# A minibinder interface with a Nocardia DUF3806 domain-containing protein

Target sequence: MGEDRPYSEFELRRLAKQQVSPEFRAWLDREVDDLARLLHVVPRLAELDDPWTVDGLAAIEDAALVRFPNPGETVTDDEMAYLALCARGIGHTYLRAMGVGKWVWVQILDGNPIGAALEFPGIGVYVDPEESIRRVIFGREPATLARELHTLITWDTPVCP

Starting binder sequence: MEEELERRLEYARRALRAFEREVRRIGDPFVREALREFRETLREVERLLAEGYDVEFNVFVLYRMDPRGGRPPRPIEYLTYLATPRDA

Predicted complex (target, then binder):
């Protein structure tokens, strides 16, 4: 049996403080500039009338597959920055499509760094867009992001159809 | 190509192994049910491929929130697919 413990009072206070932390505020404040940078490094996004749509997800996905033809364990700082930009664009698109939800600053799993994730309280899930883009580059299946978004939009059963 | 398909299947199998480890650690009945469904879906994908279907399949992860907010979120992995008959 693995250890799955309730948060302590200290952990709950830390979680609440993370949501108002200077690090998270700075991350949120960079959104306009980072989305603009994403349009620069994924030119097909910039060609769309509205980049933050399912067509934009396909453009991000295609660019990432070209950028990472053989993803490995070693990742440069530039590669990490590229994936972080993709994740921001993915999350922005998901929030617009869902019409609800928000960014939160959390450590979803032990051993993972604290970072930005999407909270969709109405359907009871978090989504980690950095995990989403990693599943694109390692799984290499077409339309991974569009299918994830479709699953979120249609999420009203315990198991996705 | 056959080589690319084998690589994609291997990715899904590795995702399943990772999910099995998480389910053992967590012990949540809902997460265990999700694991059973992932296993069954992967078997179905493999059967459909053997029967000559073209199968698109994707692994993705959601993190189930504790309803009361007092526990860490739990990973749930899904395998979705679409199968079409392969034309000769």
């Amino acid at each position: 049996m693995g250890e799955d413990r309730p948060y302590s009072e200290f952990e709950l206070r830390r979680l609440a403080k993370q949501q108002v932390s200077p690090e998270f505020r700075a991350w949120l404040d960079r959104e306009v500039d980072d989305l603009a940078r994403l349009l620069h490094v994924v030119p097909r996004l910039a060609e769309l009338d509205d980049p933050w749509t399912v067509d934009g997800l396909a453009a991000i996905e295609d660019a990432a597959l070209v950028r990472f033809p053989n993803p490995g364990e070693t990742v440069t700082d530039d590669e990490m920055a590229y994936l972080a930009l993709c994740a921001r664009g993915i999350g922005h698109t998901y929030l617009r499509a869902m019409g609800v939800g928000k960014w939160v600053w959390v450590q979803i799993l032990d051993g993972n760094p604290i970072g930005a994730a999407l909270e969709f309280p109405g359907i009871g899930v978090y989504v980690d867009p950095e995990e989403s883009i990693r599943r694109v580059i390692f799984g290499r299946e077409p339309a991974t992001l569009a299918r994830e978004l479709h699953t979120l939009i249609t999420w009203d059963t315990p198991v996705c159809p | 190509m056959e080589e690319e398909l084998e690589r994609r299947l291997e990715y899904a199998r590795r995702a399943l192994r990772a999910f099995e480890r998480e389910v053992r650690r967590i012990g949540d009945p809902f997460v265990r049910e999700a694991l059973r469904e992932f296993r069954e879906t992967l078997r179905e994908v493999e059967r459909l491929l053997a029967e000559g279907y073209d199968v698109e399949f994707n692994v993705f992860v959601l993190y189930r929130m504790d309803p009361r907010g007092g526990r860490p979120p739990r990973p749930i992995e899904y395998l979705t697919y679409l199968a079409t008959p392969r034309d000769a």

The site on this Nocardia protein includes a strand around Y126, the N-terminal loop, and a largely helical face bearing the charged R135, E141 and R147 and the hydrophobic L152 and W155. The 88-residue binder pairs its first strand with the target strand, while its helices, second strand and the loop between its strands supply surrounding contacts.

All structures and binding outcomes here are computational estimates, and none has been measured. Each design is made from the running best and compared with it. Residues belong to the binder unless identified as the target's.

## The strands near target R147

N58M with R64N, both in the first strand, reduces predicted binding. N58 hydrogen-bonds to target T144, R147 and the P142 backbone, whereas R64 only grazes target G124. Methionine cannot reproduce the amide's bonds, which may explain the loss, but the variant has no reliable pose and either substitution could be responsible.

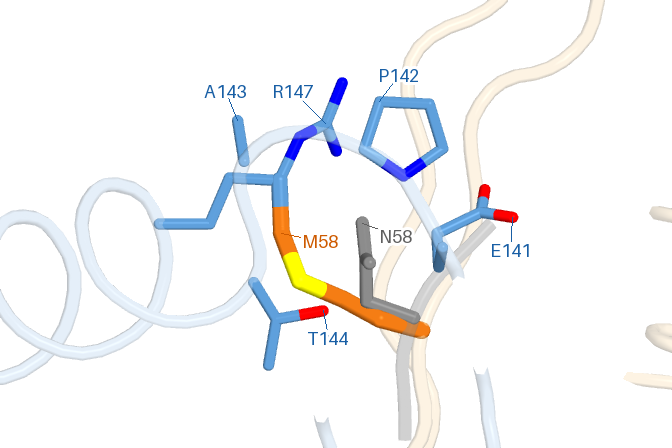
N58M, with the old side chain in gray, the new one in orange, and target E141, P142, T144 and R147 in blue. Each close-up shows one of several predicted models, with close polar atoms joined by dashes; some don't hold up in repeat predictions, and the text doesn't count them.

Predicted binding is also reduced by T80K. This second-strand threonine makes only glancing contact with target R147. A lysine might be repelled by that arginine, although its placement is uncertain.

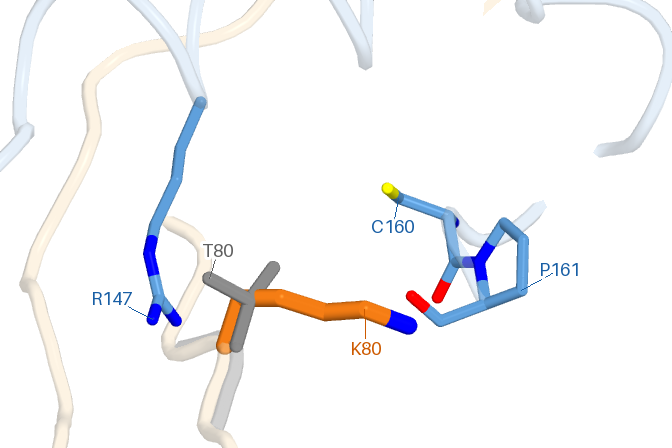
T80K laid onto the earlier design's pose, beside target R147, C160 and P161.

Combining R24M and E56D reduces predicted binding. R24, in the first helix, has no steady partner on the target, while first-strand E56 forms a salt bridge with target R147. Aspartate keeps the charge on a shorter arm and may position it less well, but no dependable pose supports this, and R24M may contribute.

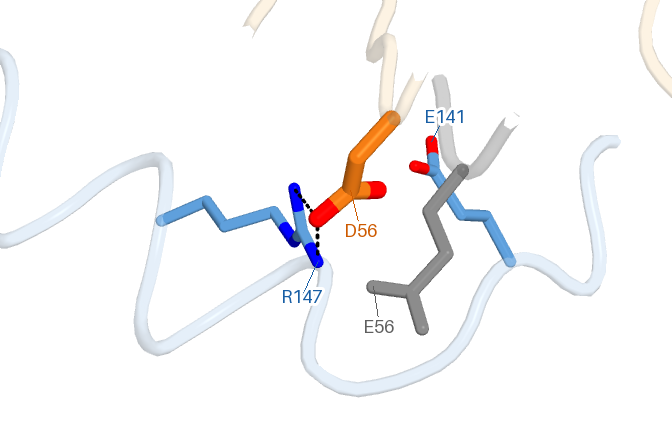
E56D with target E141 and R147.

## The loop and its flanking strands

The design with R7W and P73F has reduced predicted binding. R7 makes no lasting target contact from the first helix, but P73 in the loop rests against target I108 and Y126. Phenylalanine adds bulk and removes proline's backbone restraint, so it may disturb that fit. The complex is too uncertain to blame either substitution.

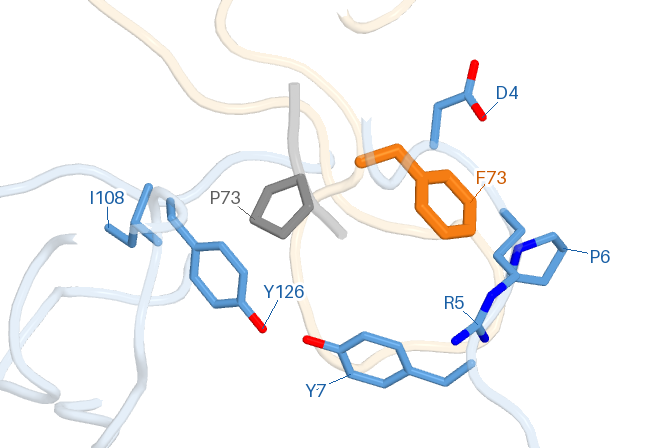
P73F among target P6, Y7, I108 and Y126.

With E56H and Y78E, predicted binding is again reduced, and the binder cannot be placed confidently. Histidine removes the negative charge that pairs with target R147, while glutamate replaces a second-strand ring lying against target W155. A carboxylate is probably a poor partner for that tryptophan, though the two effects are not separated.

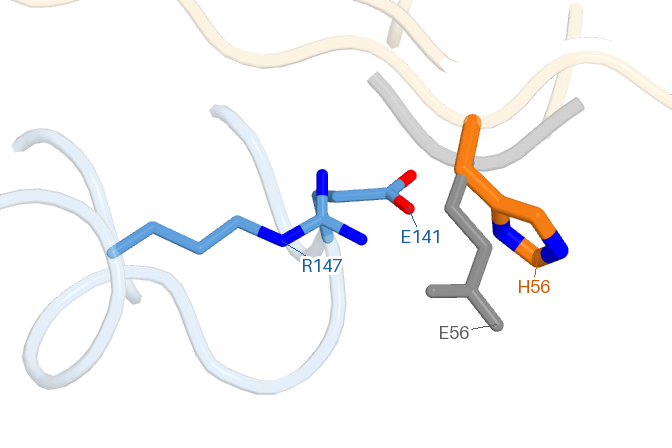
E56H with target E141 and R147.

Y81P greatly reduces predicted binding. Y81 only brushes target R147, so its contacts do not explain the size of the loss. Proline lacks a backbone NH and may distort the second strand, an inference made without a trustworthy pose.

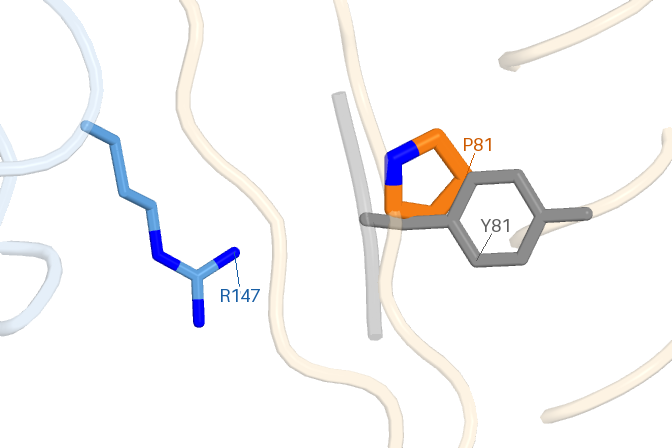
Y81P overlaid on the earlier design's pose, near target R147.

F57Y together with R71E reduces predicted binding, leaving the starting design as the running best. First-strand F57 scarcely meets target E141, whereas R71 in the loop lies against target P6 and hydrogen-bonds to the target D4 backbone. Glutamate cannot donate that bond and may be repelled by the acidic stretch nearby. The new arrangement is unresolved, and F57Y may also matter.

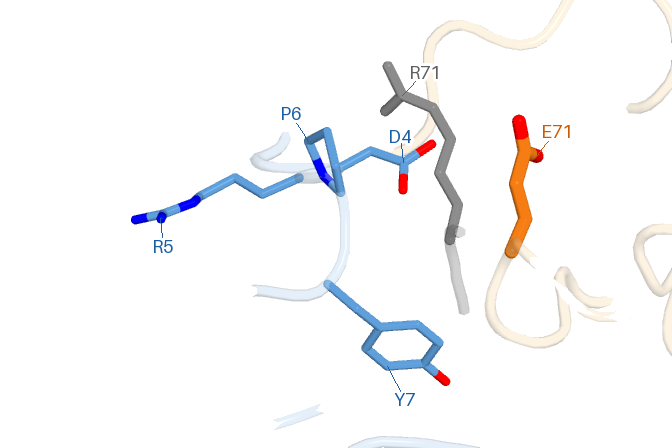
R71E placed on the earlier design's pose, with target D4, R5, P6 and Y7.

## The strands along the target's helical face

Y81F with L82D greatly improves predicted binding, and both are carried forward. These second-strand positions make only marginal contact with target R147 before and after, and elsewhere P73 loses its packing against target I108. The contacts therefore do not account for the gain. Aspartate may offer attraction to the arginine, but neither substitution is tested alone.

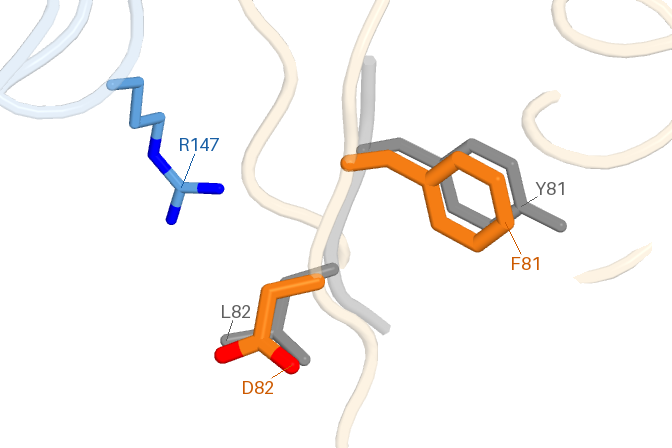
Y81F and L82D beside target R147.

Predicted binding is greatly improved again by Y78I, which joins the running best. The tyrosine lies against target T151 and W155, and isoleucine keeps only the tryptophan contact. Meanwhile F60 gains packing against target R147, and P73 regains target I108. A compact, branched hydrophobic residue suits a strand and may let its neighbors settle more closely.

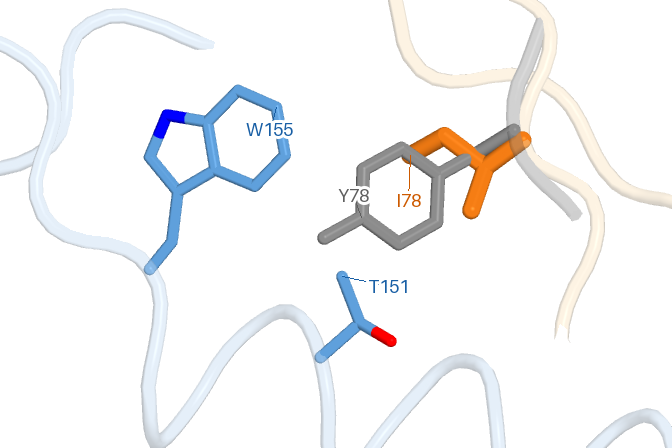
Y78I with target T151 and W155.

N58T and F81D together greatly reduce predicted binding and leave no credible pose. Threonine is probably too short to reproduce the hydrogen bonds from N58 to target P142, T144 and R147. F81 hardly contacts target R147, but exchanging its ring for a charge could unsettle the binder's second strand. Either change could drive the loss.

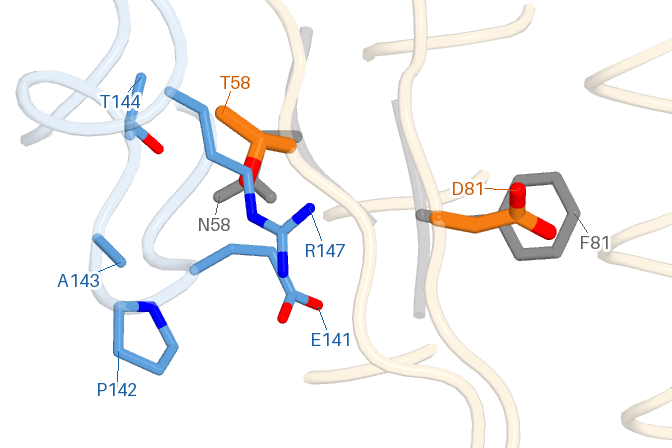
N58T and F81D superimposed on the earlier design's pose, with target E141, P142, T144 and R147.

## The target strand and the surface around target R135

A large reduction in predicted binding follows F60N with M65R. First-strand F60 covers target R147, E148 and T151, of which asparagine retains only E148. In the loop, R65 keeps most of methionine's contacts, loses target P121, and adds a salt bridge to target E119 and hydrogen bonds to the backbone of target F120 and I123. Nearby, L62 trades target L152 for V125 and V127. Lost hydrophobic burial may outweigh the new polar bonds, though each substitution's share is unknown.

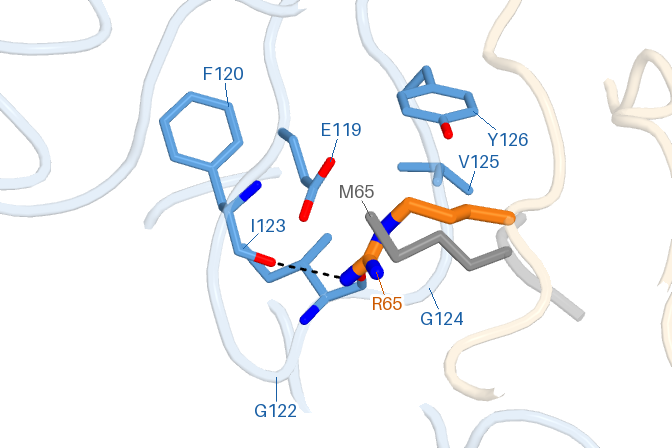
M65R with target E119, F120, I123, G124, V125 and Y126.

E33Q plus E77Y greatly reduces predicted binding. Position 33, in the second helix, has no steady target contact in either form. Second-strand E77 forms a salt bridge with target R135, whereas tyrosine finds no consistent partner. Y11 also loses its packing against target R135, F138 and G139. Despite new contacts along the first strand, the missing charge pair is a plausible cause, although it is not isolated from E33Q.

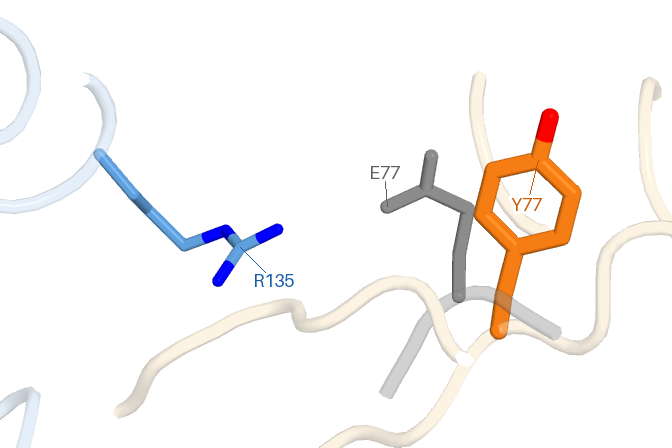
E77Y beside target R135.

With A15F and E56S, predicted binding is improved, and this design becomes the running best. In the first helix, A15 has no steady target contact, but F15 reaches target R135. E56 by now only skims target E141 and R147, while the smaller serine sits against target P142 and hydrogen-bonds to target R147. N58 exchanges its bonds to target P142 and R147 for one to the target R135 backbone, and F60 gains target V127 and L152. Both substitutions may contribute to a closer fit.

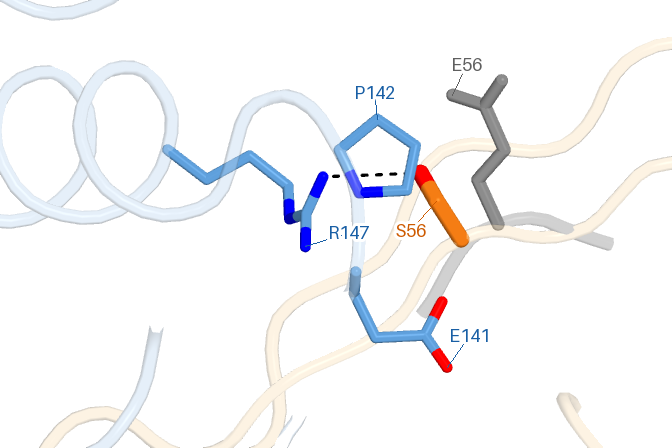
E56S with target E141, P142 and R147.

## Aromatic positions on the binder's strands

Y63R with M65P greatly reduces predicted binding. First-strand Y63 pairs its backbone with target Y126 and lays its ring among target I108, L109 and E131, while M65 makes a backbone hydrogen bond with target G124. Arginine may fit the ring's site poorly, and proline may interrupt the pairing. Without a reliable pose, both remain inferences.

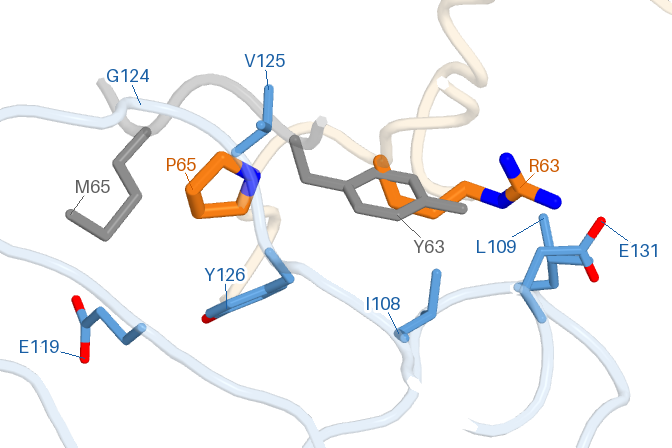
Y63R and M65P with target I108, L109, E119, G124, Y126 and E131.

Predicted binding is greatly reduced by F81W alone. F81 has only a slight contact with target R147, and the variant's position is uncertain, so the contacts offer no explanation. The larger indole may crowd the binder's own structure.

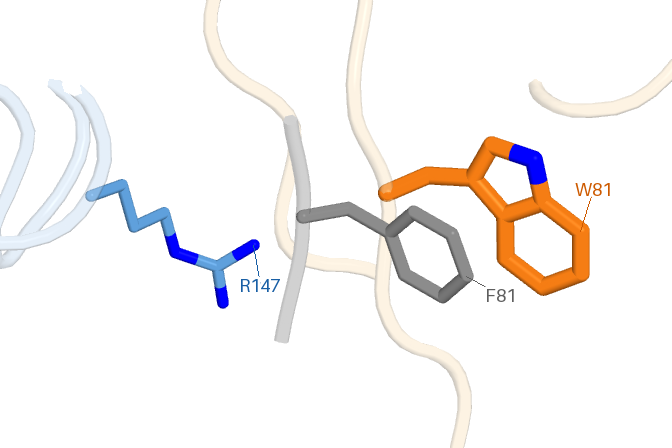
F81W near target R147.

## The assembled interface

The best design overall carries A15F, E56S, Y78I, Y81F and L82D. Its predicted binding is greatly improved over the start, and its interface is modelled with confidence. Here target R147 forms a salt bridge with D82 and hydrogen bonds with S56 and T80.

Final binder sequence: MEEELERRLEYARRFLRAFEREVRRIGDPFVREALREFRETLREVERLLAEGYDVSFNVFVLYRMDPRGGRPPRPIEILTFDATPRDA

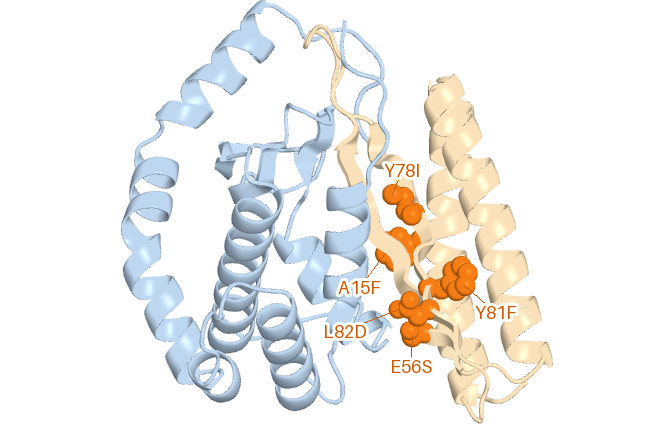
The whole final complex, with the target in pale blue, the binder in pale orange, and side chains that differ from the start as orange spheres.

## What the target wants from a binder

The predictions favor backbone pairing with target G124 and Y126, supported by an aromatic residue at binder position 63 and a flexible hydrophobic one at 65. The helical face takes nonpolar side chains: F60 against target T151 and L152, and L62 and I78 against target W155. Isoleucine in place of tyrosine at 78 is the only gain traced to a single substitution.

Around this core, the favored design meets target R147 with small polar residues at 56 and 80 and an acid at 82, and sets F15 against target R135. It retains N58, R71, P73 and E77, although the evidence for these comes from paired substitutions.

The predictions argue against lysine at 80 and against proline or tryptophan at 81, where the best design has phenylalanine. More tentatively, they disfavor proline at 65 and charged or small polar replacements at 60, 63 and 78.